# Designing an antibody Fv against a UPF0033 domain-containing protein

The target is a UPF0033 domain-containing protein, and the sequence used here may represent just one domain of it.

Target sequence: MKADKKINIKGLVCPYTFVKAKLAVEDMEVGQVLEILLDYEEALRSIPKSMEDHGQKVLKVEKINDTDWILVIRKEKE

The binder is an antibody Fv, made of a heavy and a light variable domain.

Starting design: VH: QVQLQESGPGLVKPSQTLSLTCSFSGFSLSNNDYRDGWIRQPSGKGLEWLAYIFLDVIIKYNPSLKSRLTISKDTSKNQVSLKITSVTAADTAVYFCARAINLYFVYWGQGTLVTVSS VL: DIQMTQSTSSLSASVGDRVTITCRASQRINNELAWYQQKPGKAVKLLIYYASSLQSGVPSRFSGSGSGTDYTLTISSLQQEDFATYFCQQSFSSHPTFGQGTKLEIK

A model of the two together, with the target as the first chain:
């Protein structure tokens, strides 16, 4: 799956992880895919939940090493 | 090896609450890719998705049934449960629990028949 | 919600036949479509995901194709064990929906 936008929020904590992810999605067009690289475990629950609550779709949550995760989201609503 | 097993009442009277439990074995709870939920099939009819839970905090329901459905997860027991309130004959079906990766239902239980009858 | 239509409810065929089952979505779904096999007394089995990707352990005679709103499942040489009901399902939205099913019967 090819991402249209990628952000790296490693080293950030709540609320900055959530705010940065939300702003990234708001800057995108419907149908576009956002990839998020992160290392803050609380964000693995808060970002997906916020996105799904606002009508976006979480496509993947993948652990890529001992500390890092990739989160993939498709924008489905303005 | 992931295995799913439904447990249900078999027979339920109209207007009562139908309660179902799905027991999971052979998997790790640390994987965050799974959506766990319920799909039903009335006799001789198609499959109807009912609900799933994702990341323990994201719950989605079939909009046509949303007011009557409650899904919950107990990670300590490796169980996912579904309740359907105010049942009628239209709720008679085989009920499957299933586990999805990216909403592709990879793992299915064998199904349990629930009959709603006076 | 996205409606999935399998226009053929029942299809008769013989062992060795090439069989095609079709599925149409009410909107474009970006190839986010699965095919399932259901036999009485058996668990439902995922055959194809993402329109054309073969699930592990599924025989290579099964293939999926299509794009946009129109998708097909093909069995290149029908075997005795392939007589079953086949369902498509869109995974595009957060509310998955299934086609009505196509029952494949012995001619």

The site spans a helical stretch, including R45, P48, K49 and E52, and neighboring strands carrying K57 through K63, W69 and R74. Target residues have no prefix, while binder residues carry H: for heavy or L: for light. Numbering is sequential along each chain and follows no antibody scheme.

All structures and effects on binding described here are predicted by a model, not measured in a laboratory. Each trial modifies the working design, the best so far, and is compared with it.

## Trial 1

What happens with H:D56Y, which replaces a CDR-H2 aspartate that has no steady contact with the target?

Result: The calculation strongly disfavors it and can no longer place the binder confidently. Lost charge or added bulk may be responsible, but the starting contacts do not explain the effect.

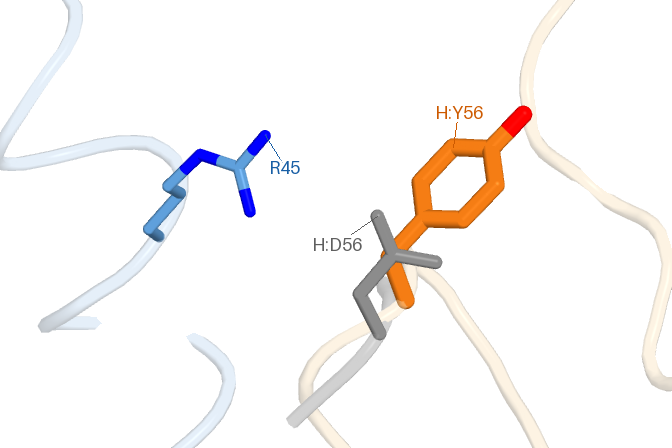
H:D56Y near target R45, with the old side chain gray, the new one orange and target residues blue. The close-ups each come from a single predicted structure, whose polar contacts are dashed; the text follows the consensus of the predictions, so the two can differ.

## Trial 2

H:D33 in CDR-H1 hydrogen-bonds to the V61 backbone, and H:N102 in CDR-H3 grazes L59. How does H:D33E + H:N102D fare?

Result: The pair is favored and becomes the working design. H:E33 rests against E62 and hydrogen-bonds to the K63 backbone, while H:D102 forms a salt bridge with target K60. At E52, H:R35 loses its salt bridge, and H:K60 loses its packing and hydrogen bond. Longer reach and a new charge pair probably outweigh these losses, though neither replacement can be credited alone.

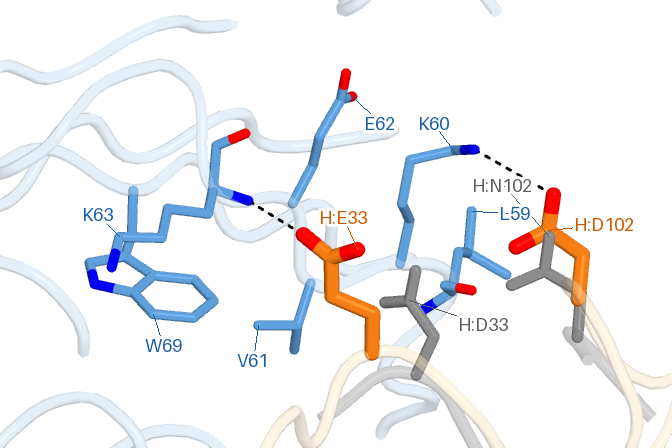
H:D33E + H:N102D with target L59 through K63 and W69.

## Trial 3

H:V57 in CDR-H2 lies against R45 and K49. What does H:V57E do?

Result: It is strongly disfavored, and no reliable binding arrangement emerges. Although both neighbors are positive, the position may depend on nonpolar contact with their long carbon chains, which valine supplies better than glutamate.

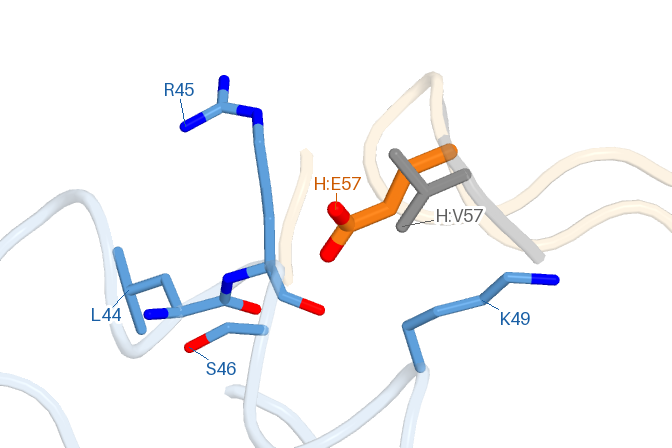
H:V57E laid onto the earlier design's pose, with target L44, R45, S46 and K49.

## Trial 4

H:I101 in CDR-H3 makes no consistent target contact. What follows from H:I101R?

Result: The calculation favors this replacement, and it is carried forward. H:R101 sits near target K60, a like charge, which does not explain a gain. However, H:D102 now packs against K60 as well as pairing with it, so the benefit may come indirectly through the loop's position.

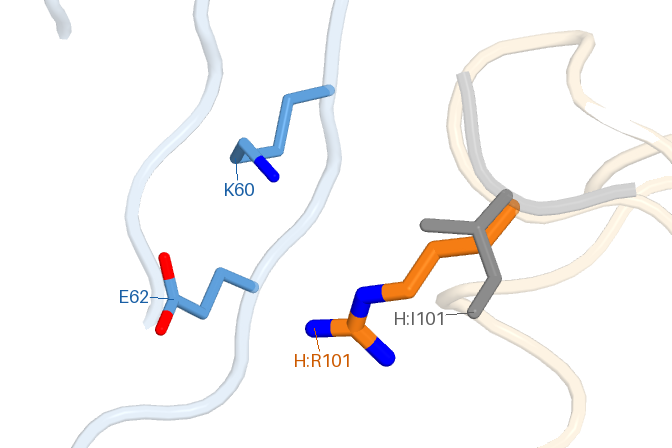
H:I101R with target K60 and E62.

## Trial 5

H:E33 contacts E62 and K63, H:V57 meets R45 and K49, and H:D102 pairs with target K60, while L:Y50 has no steady partner. How does H:E33D + H:V57I + H:D102N + L:Y50P compare?

Result: The set is strongly disfavored, leaving the binder's placement uncertain. Undoing the pair from trial 2 is a plausible cause, but the larger isoleucine or a proline in CDR-L2 could contribute.

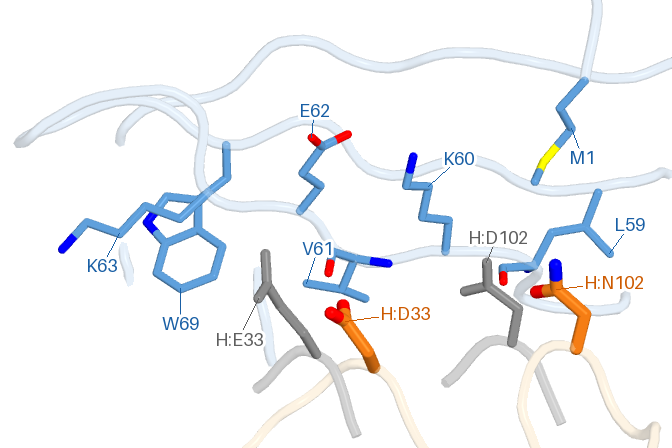
H:D102N + H:E33D with target residues including L59 through K63 and W69.

## Trial 6

H:R35 hydrogen-bonds to the V58 backbone, H:L55 covers P48 and V61, H:R101 lies near target K60, and L:S93 brushes K57. What comes of H:R35N + H:L55D + H:R101K + L:S93Y?

Result: The calculation strongly disfavors it. The binder shifts to a different pose, with H:D55 pairing with K20, H:K101 against P15, H:N35 grazing Y16 and L:Y93 engaging E78. Putting a charge on the nonpolar P48 and V61 patch may destabilize the earlier arrangement, though that replacement is not tested alone.

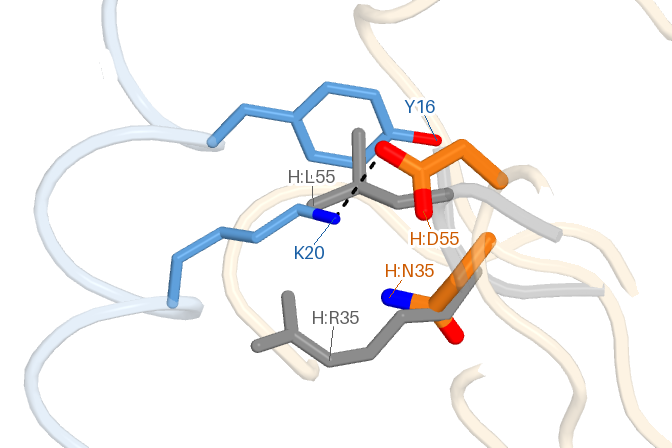
H:L55D + H:R35N with target Y16 and K20, the old binder laid onto the new pose.

## Trial 7

In the working design, H:D56 now forms a salt bridge with R45. What is the effect of H:D56N?

Result: This replacement is disfavored. Asparagine is similar in size but neutral, and it only skims R45. Together with trial 1, this suggests that the negative charge is useful here.

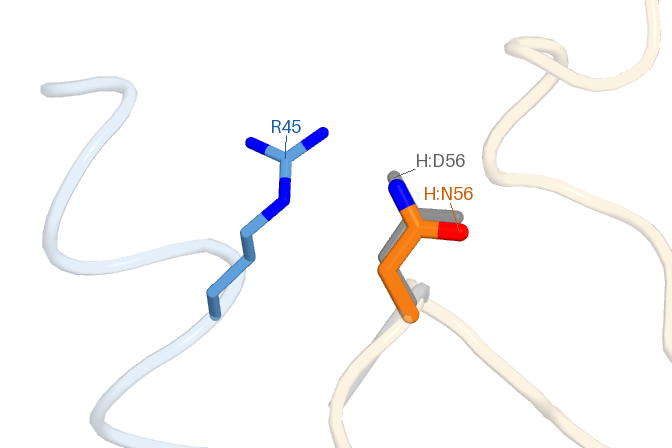
H:D56N with target R45.

## Trial 8

H:N31 has no steady contact, H:R35 hydrogen-bonds to the V58 backbone, and H:L103 just reaches K57. L:F92 rests on R74, and its backbone hydrogen-bonds to K57 and R74. How does H:N31P + H:R35Q + H:L103Y + L:F92Y fare?

Result: Favored by the calculation, this set enters the working design. H:Y103 lies along K57, V58 and L59 and hydrogen-bonds to the V58 backbone. L:Y92 keeps the phenylalanine's contacts, H:P31 and H:Q35 have no steady partners, and the H:D56 salt bridge is lost. The tyrosine at H:103 plausibly takes over the bonding role of H:R35 while adding surface, but its share of the gain is not isolated.

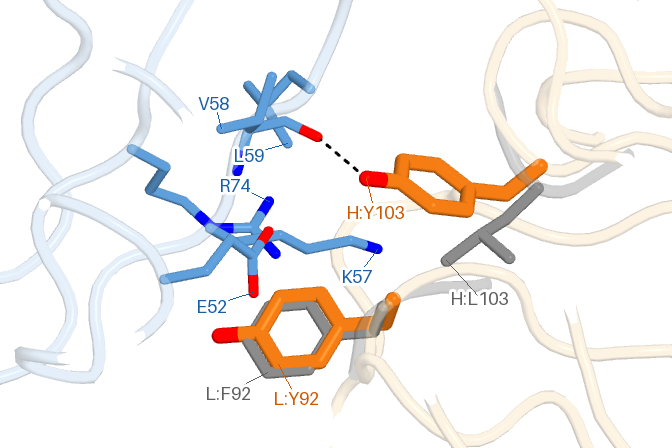
L:F92Y + H:L103Y with target E52, K57, V58, L59 and R74.

## Trial 9

H:Y103 spans K57 through L59 and bonds to the V58 backbone. What does H:Y103T do?

Result: It is strongly disfavored. Threonine retains only a faint contact with K57. It also has a hydroxyl but is apparently too short to cover the strand or reach its backbone.

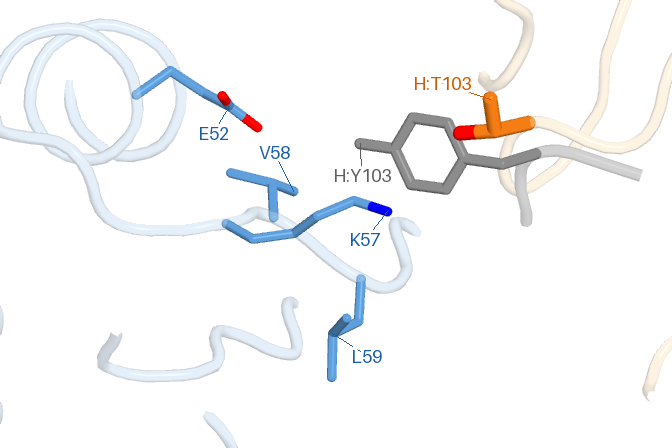
H:Y103T with target E52, K57, V58 and L59.

## Trial 10

H:L55 sits against P48 and V61, and the L:S93 backbone hydrogen-bonds to K57. What happens with H:L55F + L:S93P?

Result: The calculation strongly disfavors the pair. H:F55 leaves P48 and contacts L44, V61 and W69, while L:P93 keeps the backbone bond and adds contact with E76. Elsewhere, H:E33 loses E62 and K63, and H:I58 trades K49 for V58. The larger ring may displace neighboring loops, although proline could also be responsible.

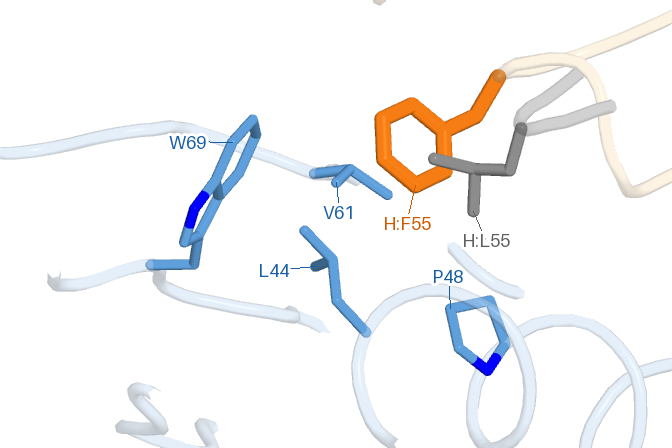
H:L55F with target L44, P48, V61 and W69.

## Trial 11

H:E33 contacts E62 and K63, and H:I58 nestles against P48, K49 and E52. H:R101 is near target K60, and L:Y92 engages K57 and R74. How does H:E33I + H:I58Y + H:R101W + L:Y92I compare?

Result: The combination is strongly disfavored and yields no trustworthy model of the complex. Crowding at the helix or loss of the K63 hydrogen bond may contribute, but the causes cannot be separated.

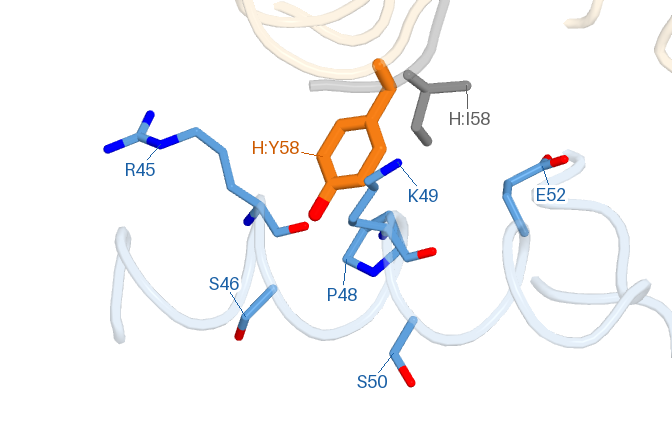
H:I58Y laid onto the earlier design's pose, with target residues including P48, K49 and E52.

## Trial 12

H:D102 pairs with target K60, and H:Y103 covers K57 through L59 while bonding to V58. What follows from H:D102G + H:Y103F?

Result: This pair is strongly disfavored by the calculation. Glycine makes no steady contact, and phenylalanine keeps K57 and L59 but loses V58. H:E33 also loses its contacts and H:F54 leaves V61, while H:I58 gains V58. Removing the carboxylate and hydroxyl together probably loosens the hold on the strand.

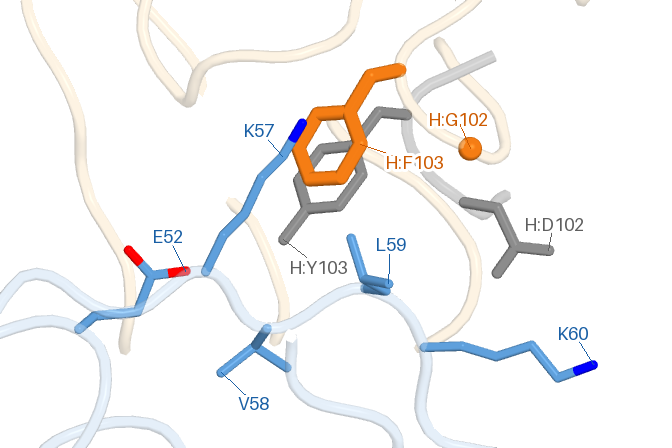
H:Y103F + H:D102G with target E52 and K57 through K60.

## Trial 13

H:E33 meets E62 and K63, and H:F54 covers V58 and V61. The L:S93 backbone bonds to K57, and L:S94 brushes E52 and K57. What comes of H:E33W + H:F54L + L:S93G + L:S94D?

Result: The calculation disfavors the set. H:W33 lies against V61, K63 and W69 without the hydrogen bond, and H:L54 hardly reaches V58. L:G93 keeps the backbone bond, while L:D94 has no steady partner. The new tryptophan packing seems insufficient to offset the losses.

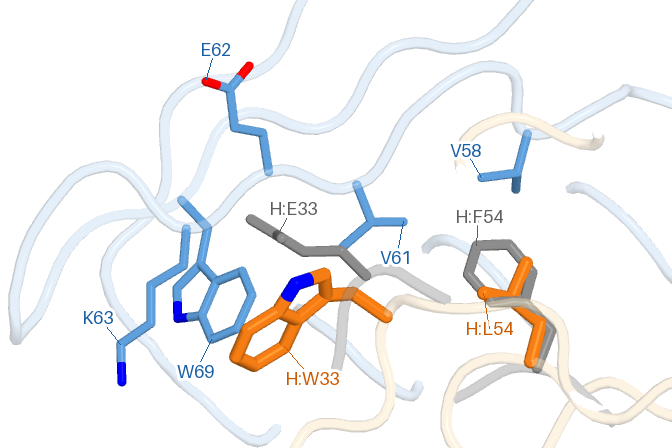
H:E33W + H:F54L with target V58, V61, E62, K63 and W69.

## Trial 14

H:F54 rests on V58 and V61, and L:E32 in CDR-L1 forms a salt bridge with R74. How does H:F54V + L:E32Y fare?

Result: It is strongly disfavored. The binder docks differently, with H:V54 grazing L12 and L:Y32 hydrogen-bonding to E35 and lying against L37. Losing an aromatic contact and a charge pair together may leave too little to hold the earlier pose.

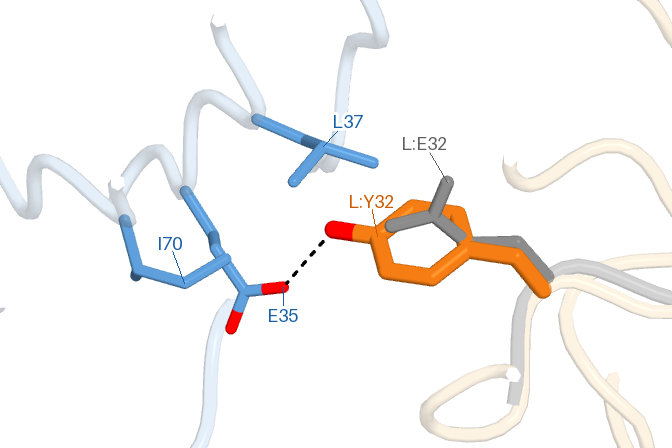
L:E32Y with target E35, L37 and I70, the old binder laid onto the new pose.

## Trial 15

H:V57 contacts R45 and K49, while H:R101 sits near target K60. What is the effect of H:V57D + H:R101E?

Result: The calculation strongly disfavors it and finds no dependable placement. Both replacements look complementary in charge, yet, as in trial 3, an acid at H:57 probably sacrifices useful packing. The separate effect of H:R101E is unknown.

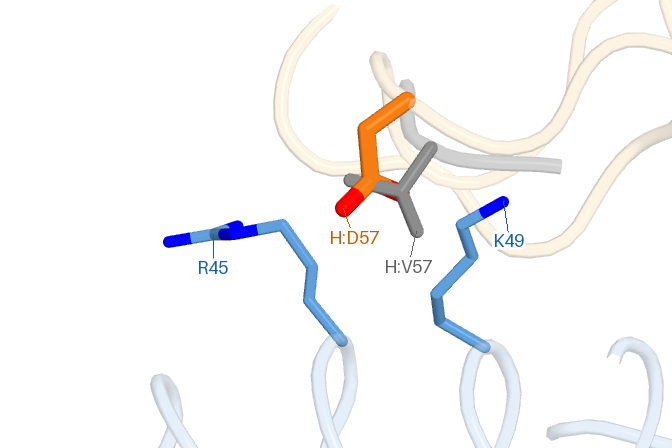
H:V57D laid onto the earlier design's pose, with target R45 and K49.

## Trial 16

H:E33 touches E62 and bonds to the K63 backbone, and H:D102 pairs with target K60. What happens with H:E33Y + H:D102N?

Result: The pair is strongly disfavored. H:Y33 settles against V61 and W69, and H:N102 only skims L59 and K60. H:F54 also loses V61, and H:Y103 loses L59. The acids may help align neighboring side chains along the strand.

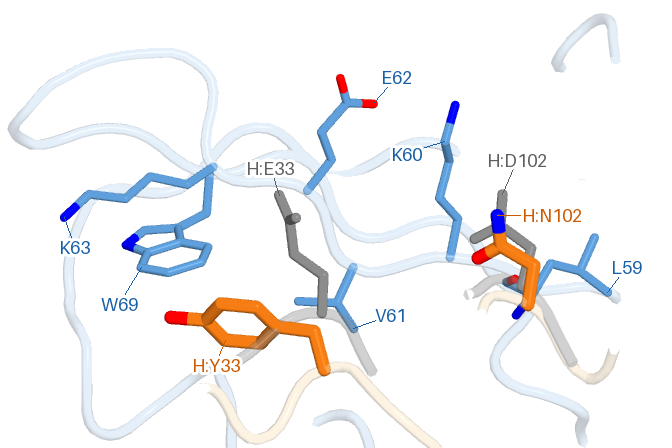
H:E33Y + H:D102N with target L59 through K63 and W69.

## Trial 17

H:I58 fits against P48, K49 and E52, and H:D102 forms its salt bridge with target K60. How does H:I58E + H:D102T compare?

Result: Strongly disfavored by the calculation, this variant cannot be positioned with confidence. Glutamate at H:58 may be repelled by E52, and threonine cannot form the K60 salt bridge, so either could contribute.

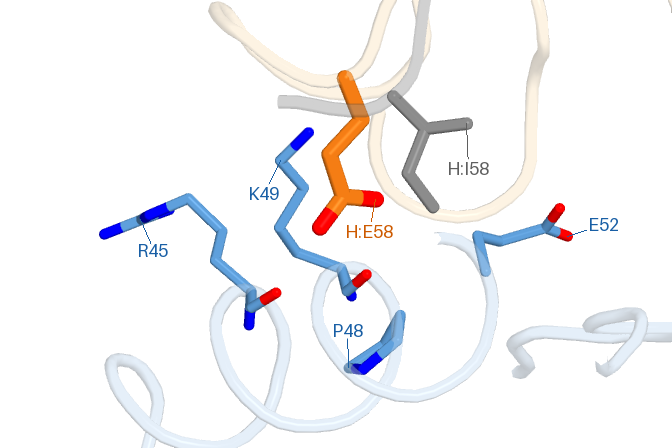
H:I58E laid onto the earlier design's pose, with target R45, P48, K49 and E52.

## The resulting design

The best design is the working design from trial 8, which the calculation strongly favors over the start. It carries H:N31P + H:D33E + H:R35Q + H:I101R + H:N102D + H:L103Y + L:F92Y, and its interface is predicted with confidence.

Final design: VH: QVQLQESGPGLVKPSQTLSLTCSFSGFSLSPNEYQDGWIRQPSGKGLEWLAYIFLDVIIKYNPSLKSRLTISKDTSKNQVSLKITSVTAADTAVYFCARARDYYFVYWGQGTLVTVSS VL: DIQMTQSTSSLSASVGDRVTITCRASQRINNELAWYQQKPGKAVKLLIYYASSLQSGVPSRFSGSGSGTDYTLTISSLQQEDFATYFCQQSYSSHPTFGQGTKLEIK

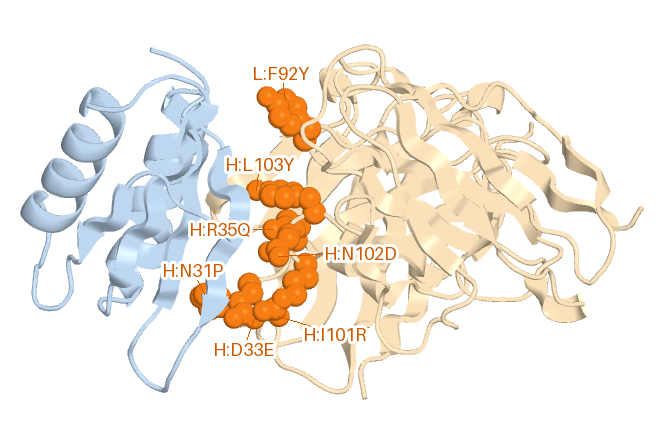
The whole final complex, with the target pale blue, the binder pale orange and side chains that differ from the start as orange spheres.

## What this target wants from a binder

Along the strand from K57 to K63, the predictions favor side chains that combine packing with polar bonds. Tyrosine at H:103 reaches the V58 backbone, aspartate at H:102 pairs with target K60, and glutamate at H:33 reaches the K63 backbone. The evidence for these acids comes only from combined replacements. Arginine is favored over isoleucine at H:101, perhaps indirectly.

Across the helix and the adjoining V58 and V61, the predictions favor a nonpolar CDR-H2 surface: aromatic H:F54 and aliphatic H:L55, H:V57 and H:I58. Aspartate is preferred at H:56, although its salt bridge comes and goes. In the modelled complex, H:K60 pairs with E52 and L:E32 with R74. The backbone of L:91 through L:93 hydrogen-bonds to K57, and L:Y92 lies against R74.

The predictions argue against acids at H:57, despite its positive neighbors, and against a short side chain at H:103. Combinations that remove the acid at H:33 or H:102, shrink H:F54, or add bulk or charge at H:55 or H:58 are also disfavored, even when they create new contacts.